Nanobody variants against a DUF1828 domain-containing protein

The target is a DUF1828 domain-containing protein from Enterococcaceae: MTQEELDVLKHHLSEDKTFIQDGYYRLRKLDETTYEFAFLVADACGATSVHPQITIEKQGDTWQAVKLLDFVSTPVETLVYSDDTSQTLTNRLEQLYQQCMKAINQ

The starting nanobody, numbered sequentially rather than by an antibody scheme: EVQLVESGGGLVQPGGSLTLSCAASGFTYSIQLMAWYRQAPGKKRELVAGIIDEGITKYADSVKGRFTISRDNAKNSVYLQMNSLRAEDTAVYYCAAQERGYVRPRGDGFYWGQGTLVTVSS

Structure prediction before any mutation:
């Protein structure tokens, strides 16, 4: 994820979840080098859960997906960065970004 | 060193109650997910209940309405209140935790406890 893409997310999202078209989106700053980017879905009682939440870490001038949590899926999905998972995490981050941009532009 | 220590297992009659506890120590960052899994003989380990650091919970359908997960962030502890216990709840119960942020890779990203046995029998 580029800094430009992150800046777009910062313009549209906040640390509080925001409903956009198909569900809730959230961008949380954990520290100067770490953000959490999430899509959240509501259950029948209105409680929301992450589907997924992707942790991104600054790597030079770009942001790398380093962790994924999906608390909605069965079984609960977790991924942590390794040489074997890096491409999957990158792809899931791109998918979430494009999903969010599609929802915003609707 | 990260440690998860379960306690509170034992023998209980059907319809009885138990409270499981799990104390976490030795982690570098806050814990974003704590959960209880269980494994009965000859069965796969299954999620019983989970709680993320925002207080959002998830329960297996088989325990919903009977079990309650709760968390004490000050003590880094998670609890499982088990009510209306049934013979089918007999299993080894495992505590699991995942740290927030990025930590050097550890398999599936979970830390696991040793397990505590719950037996529900007349």
């Amino acid at each position: 994820m580029t800094q430009e893409e992150l800046d777009v997310l910062k313009h549209h999202l906040s640390e509080d979840k925001t409903f956009i078209q198909d569900g809730y989106y959230r961008l949380r700053k954990l520290d100067e080098t770490t953000y959490e980017f999430a899509f959240l879905v509501a259950d029948a009682c209105g409680a929301t859960s992450v589907h997924p939440q992707i942790t991104i870490e600054k790597q030079g001038d770009t942001w790398q997906a380093v962790k994924l949590l999906d608390f909605v899926s069965t079984p609960v999905e977790t991924l942590v960065y390794s040489d074997d998972t890096s491409q999957t995490l990158t792809n899931r981050l791109e998918q979430l970004y494009q999903q969010c941009m599609k929802a915003i532009n609707q | 060193e990260v440690q998860l220590v379960e306690s509170g297992g034992g023998l209980v009659q059907p319809g009885g109650s138990l409270t499981l506890s799990c104390a976490a120590s030795g982690f570098t960052y806050s814990i974003q997910l704590m959960a209880w899994y269980r494994q009965a003989p000859g069965k796969k380990r299954e999620l019983v209940a989970g709680i993320i650091d925002e207080g959002i919970t998830k329960y297996a359908d088989s325990v919903k309405g009977r079990f309650t997960i709760s968390r004490d962030n000050a003590k880094n502890s998670v609890y499982l209140q088990m009510n209306s216990l049934r013979a089918e709840d007999t299993a080894v119960y495992y505590c699991a935790a995942q740290e927030r942020g990025y930590v050097r890779p550890r398999g599936d990203g979970f830390y696991w406890g040793q397990g505590t046995l719950v037996t529900v029998s007349s």

All structures and effects on binding described here are computed predictions, not laboratory measurements.

1. Q: In the binder's CDR2, T57 only grazes target F71. How does T57S compare with the starting design?

A: It ranks about the same, so the start remains the parent, the best design so far and the base for the next edit. Serine grazes F71 too, which suggests that threonine's extra methyl group adds little here.

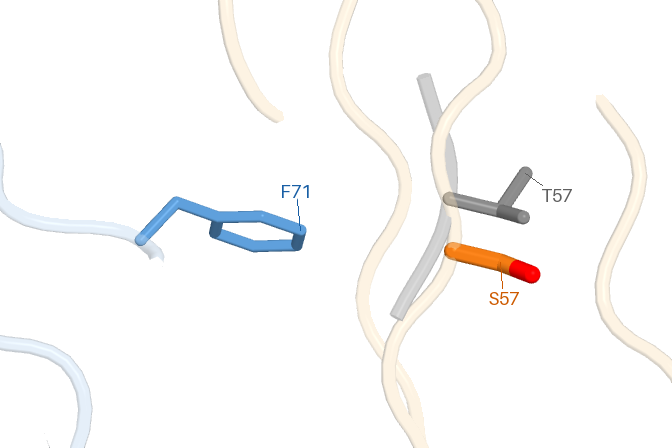
T57S beside target F71, with the old side chain in gray, the new one in orange and target residues in blue. The close-ups each come from a single predicted structure, whose polar contacts are dashed; a bond that most other predictions lack is treated as absent in the text.

2. Q: Binder Q32, in CDR1, lightly touches target E36, Q53, K67 and L69. What does Q32L do?

A: The variant is superior by the score and becomes the parent. The new leucine rests against target L69, so the gain probably comes from exchanging a loosely engaged polar group for a hydrophobic contact.

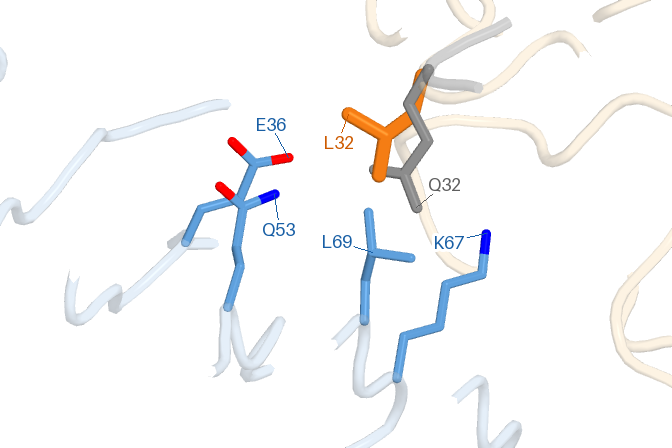
Q32L with target E36, Q53, K67 and L69.

3. Q: Also in CDR1, Y29 makes marginal contact with target D31. How does Y29D fare?

A: It ranks better and is carried forward. The aspartate has no stable target partner, and binder K58 loses its hydrogen bonds to the backbone of target V72 and S73. These contacts do not explain the gain.

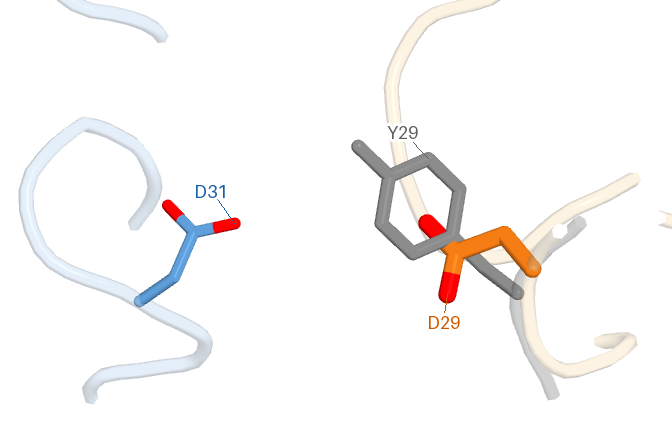
Y29D near target D31.

4. Q: In CDR3, Y102 lies against target E57, V66, V80 and Y81. What follows from Y102H?

A: The ranking is essentially unchanged, and the parent stays. Histidine keeps only the contact with target E57, to which it also forms a hydrogen bond. That polar interaction may offset the loss of tyrosine's broader packing.

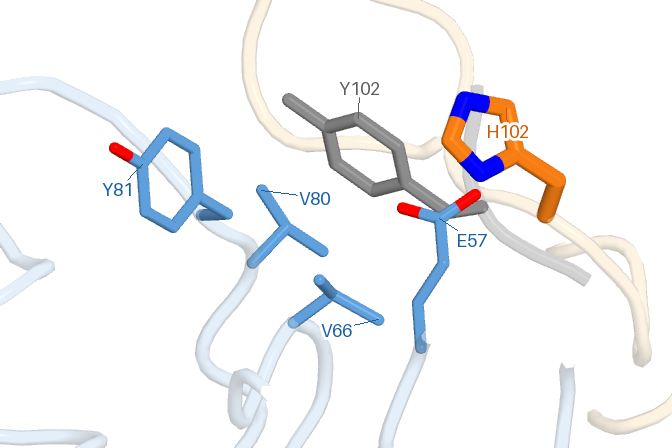
Y102H with target E57, V66, V80 and Y81.

5. Q: In the current parent, L32 of CDR1 just brushes target E36 and Q53. In CDR3, Y102 contacts target E57, V66, V80 and Y81, and P105 rests on target V80. Where does L32W+Y102K+P105V rank?

A: It ranks worse and is dropped. Binder W32 meets target V50, Q53 and L69, while V105 hardly reaches target V80. Binder K102 leaves the tyrosine's patch, forming a salt bridge with target D31 and touching T34. Target K67 loses contact with binder Q98 and gains it with V103. Vacating the tyrosine's patch may be costly, but no single edit can be blamed.

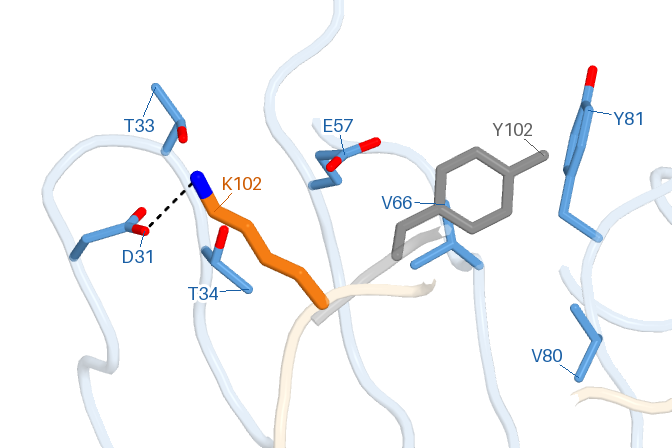
Y102K with target residues including D31, T34, E57, V66 and Y81.

6. Q: I56 in CDR2 sits against target S49 and F71. What is the effect of I56H?

A: The variant is far inferior by the score, so isoleucine stays. Histidine keeps both contacts, reaches target T48 and hydrogen-bonds to its backbone. Binder K58 shifts its hydrogen bonding from the backbone of target F71 to that of V72 and S73, and binder L32 regains target L69. In CDR3, Y102 loses target E57 and P105 loses target V80. A plausible reading is that burying a polar ring beside F71 costs more than the new hydrogen bonds repay.

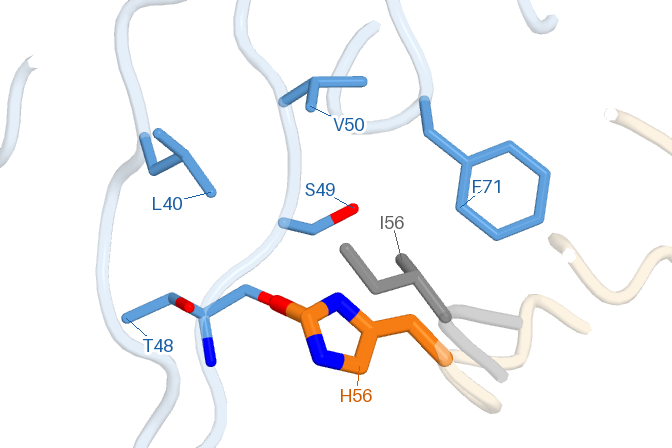
I56H with target L40, T48, S49, V50 and F71.

7. Q: T57 of CDR2 skims target F71. In CDR3, E99 makes a backbone hydrogen bond to target K67, and D108 lightly touches target V80. How does T57I+E99R+D108W fare?

A: It ranks far worse, and the parent is kept. The variant cannot be placed reliably on the target, so its contacts are unknown. Reversing the charge at binder position 99, near target K67, or adding a bulky ring at 108 could disturb CDR3, though the effects cannot be separated.

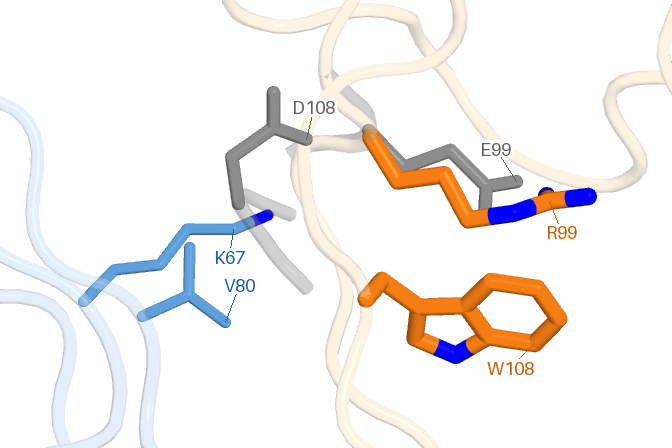
E99R+D108W laid onto the parent's pose, with target K67 and V80.

8. Q: I52 in CDR2 contacts target F71. What happens with I52L?

A: This variant ranks better and takes over as parent. Leucine touches both L69 and F71 on the target. Binder K58 gains hydrogen bonds to target T74 and the backbone of V72 and S73, while binder P105 loses target V80. Moving the side chain's branch point outward seems to fit this hydrophobic patch better without adding bulk.

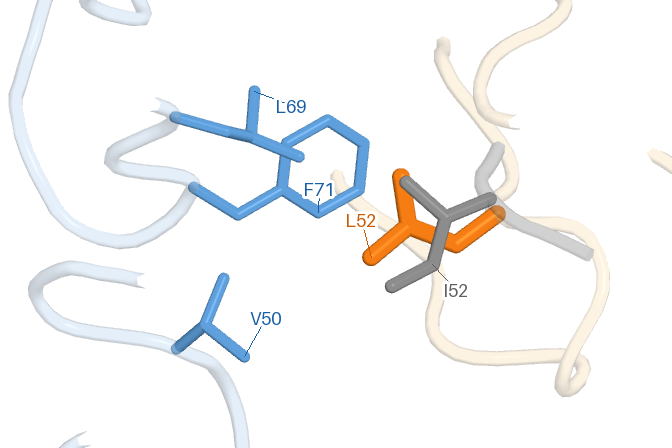
I52L with target V50, L69 and F71.

9. Q: E54 in CDR2 forms salt bridges with target R26 and R28. How does E54D compare?

A: It is inferior by the score and is not kept. Aspartate holds no lasting target contact, although binder R100 gains a backbone hydrogen bond to target K67. The charge is the same, so the likely problem is reach: one methylene fewer appears to leave the carboxylate short of both arginines.

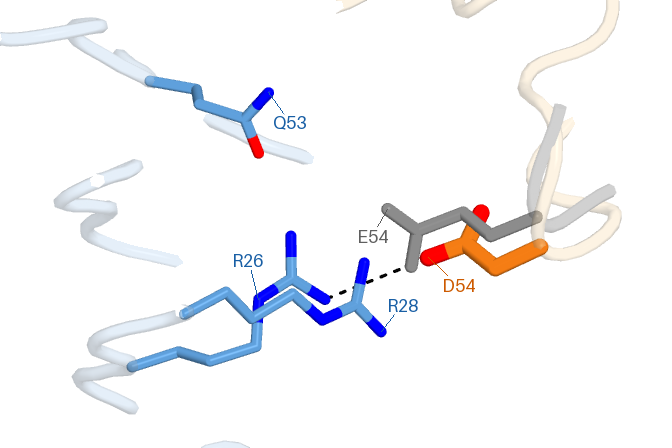
E54D with target R26, R28 and Q53.

10. Q: In CDR2, G50 scarcely meets target F71, and I56 lies on target S49 and F71. Binder K58 rests on target F71 and V76 and hydrogen-bonds to T74 and the backbone of V72 and S73. What does G50M+I56W+K58Y do?

A: The combination ranks far worse and is discarded. No dependable binding arrangement is predicted. Three larger side chains may crowd target F71, and tyrosine cannot reproduce lysine's set of hydrogen bonds, but either explanation is conjecture.

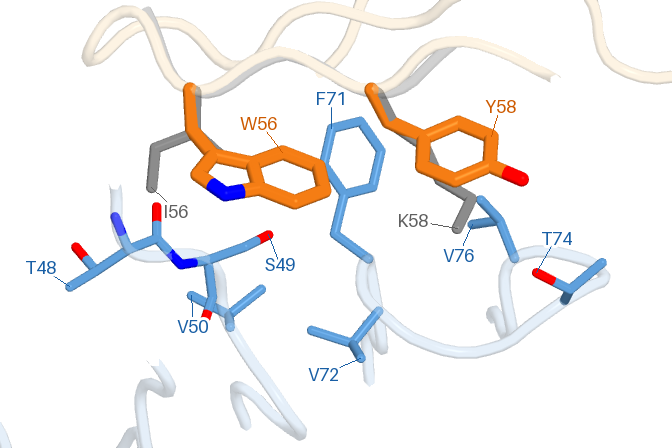
I56W+K58Y laid onto the parent's pose, with target residues including S49, F71, V72, T74 and V76.

11. Q: Q98 in CDR3 leans against target K67. Where does Q98M rank?

A: It is about level with the parent, which is retained. Methionine keeps target K67 and adds T78, while binder Y102 loses target V80. The packing gained and lost may roughly cancel.

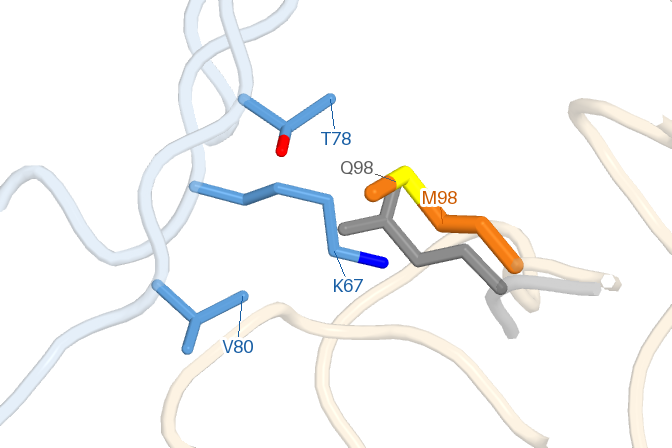
Q98M with target K67, T78 and V80.

12. Q: In CDR3, E99 has a backbone hydrogen bond to target K67, and F110 rests on target T78. Binder R100 lies on target L30 and forms a salt bridge with E36, close to the like-charged target R28. What comes of E99D+R100N+F110L?

A: By the score it is far inferior, and the parent stands. Its position on the target is too uncertain to assign contacts. Asparagine cannot make the salt bridge and all three side chains shrink, so CDR3 may lose several supports at once.

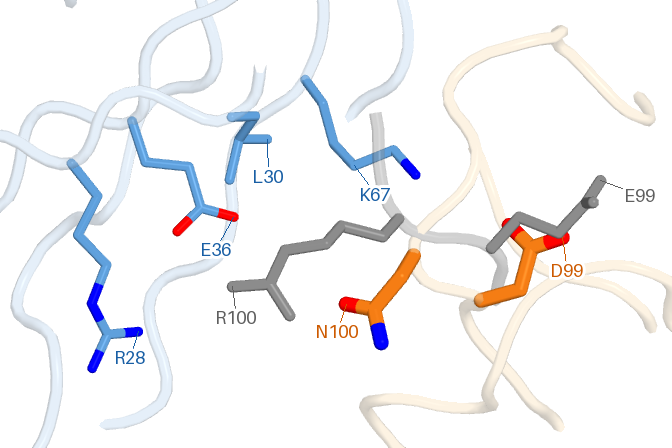
E99D+R100N with target R28, L30, E36 and K67.

13. Q: In CDR2, L52 contacts target L69 and F71, and I56 contacts target S49 and F71. R100 of CDR3 pairs with target E36 and lies on L30, near R28. How does L52F+I56L+R100A fare?

A: It ranks far worse, so none of these edits is kept. The prediction gives no trustworthy complex. Alanine cannot replace arginine's charge or reach, and the CDR2 edits may spoil the fit around target F71, but their shares of the loss are unknown.

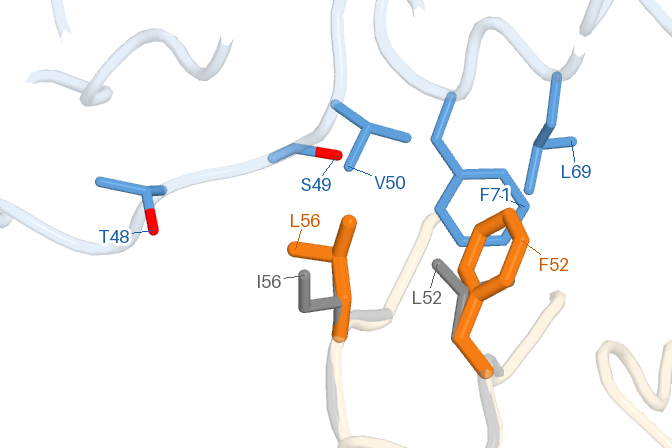
L52F+I56L laid onto the parent's pose, with target T48, S49, V50, L69 and F71.

14. Q: D29 of CDR1 has no consistent target partner. In CDR3, Q98 contacts target K67 and D108 grazes target T78. What is the effect of D29Y+Q98M+D108N?

A: The variant is superior by the score and becomes the parent. The restored Y29 hydrogen-bonds to target D31, binder M98 lies against target K67 and T78, and binder N108 brushes target V80. Binder I56 loses target S49, and Y102 loses target V80. Q98M alone is neutral and Y29D helps in an earlier parent, so the gain may reflect removing the charge at 108 or the edits acting together.

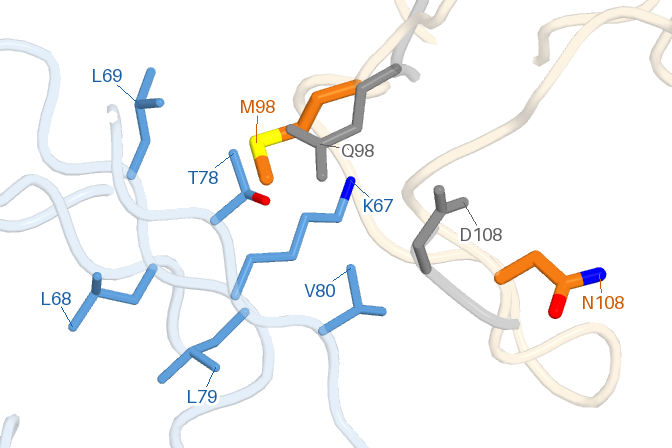
Q98M+D108N with target residues including K67, L69, T78 and V80.

15. Q: K58 of CDR2 lies on target F71 and V76 and hydrogen-bonds to target V72, S73 and T74. In CDR3, R104 sits against target E57 in a salt bridge, and F110 contacts target T78. How does K58I+R104N+F110H compare?

A: It ranks worse, leaving the parent in place. Isoleucine preserves lysine's packing but none of its hydrogen bonds, asparagine finds no steady partner, and histidine touches target V80 instead of T78. Binder I56 regains target S49, and M98 adds target L69 and V80. The extra packing probably fails to repay the lost polar interactions, although no edit is tested alone.

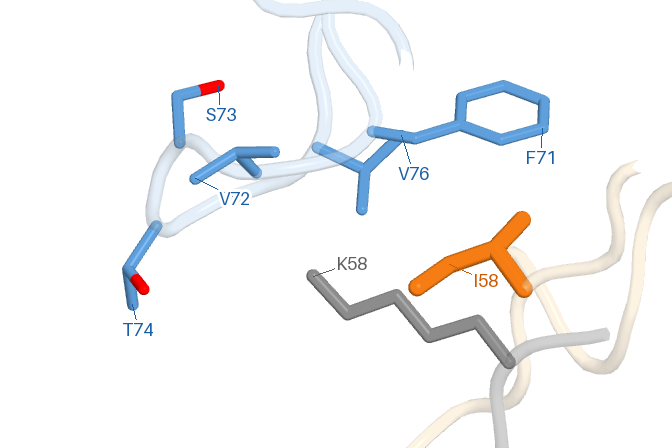
K58I with target F71, V72, S73, T74 and V76.

16. Q: P105 in CDR3 has no stable target contact in this parent. What does P105G do?

A: It ranks about the same and is not adopted. Glycine also lacks a steady partner, while binder R104 gains a hydrogen bond to target Q59. The loop apparently tolerates losing proline's rigidity.

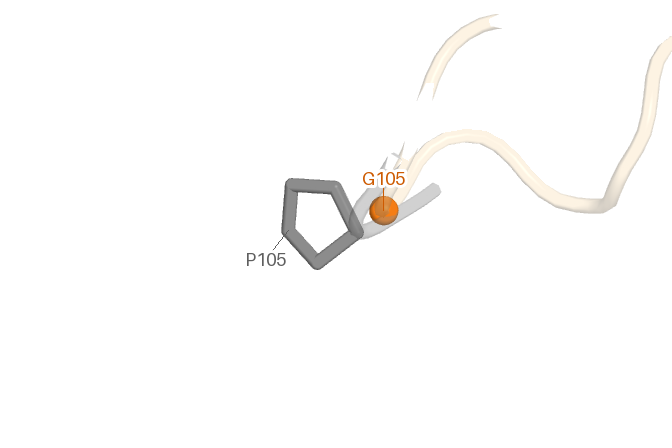
P105G, with no target residue near enough to draw.

The best design is variant 14, which ranks far better than the start and has a confidently predicted interface. With position 29 back at tyrosine, its net edits are Q32L+I52L+Q98M+D108N.

Its sequence: EVQLVESGGGLVQPGGSLTLSCAASGFTYSILLMAWYRQAPGKKRELVAGILDEGITKYADSVKGRFTISRDNAKNSVYLQMNSLRAEDTAVYYCAAMERGYVRPRGNGFYWGQGTLVTVSS

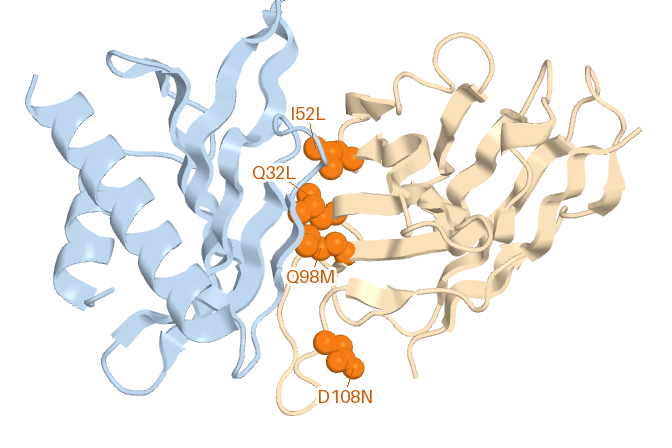
The whole final complex, with the target in pale blue, the binder in pale orange and the side chains that differ from the start as orange spheres.

The predictions favor a binder that covers target L69 and F71 with medium-sized aliphatic side chains: leucine at binder positions 32, 33 and 52, and isoleucine at 56. Beside them, lysine suits position 58, where its chain lies on target F71 and V76 and it hydrogen-bonds to the target's V72 to T74 loop. Glutamate is preferred to aspartate at binder position 54, although its salt bridges are not among the final design's steady contacts.

In CDR3, the favored design has backbone hydrogen bonds from E99 and G101 to target K67, arginines at 100 and 104 paired with target E36 and E57, and M98 and F110 against target T78. Binder position 102 accepts tyrosine or histidine. Support for the arginines and F110 comes from their contacts and from combined edits, so their individual importance is less certain. Binder positions 57 and 105 tolerate the smaller residues tried, and position 29 shows no consistent preference.

The predictions disfavor histidine at binder position 56, combinations that add bulk around target F71, and those that remove the binder's K58 hydrogen bonds or CDR3 salt bridges. Both combinations that replace binder E99 also rank far worse.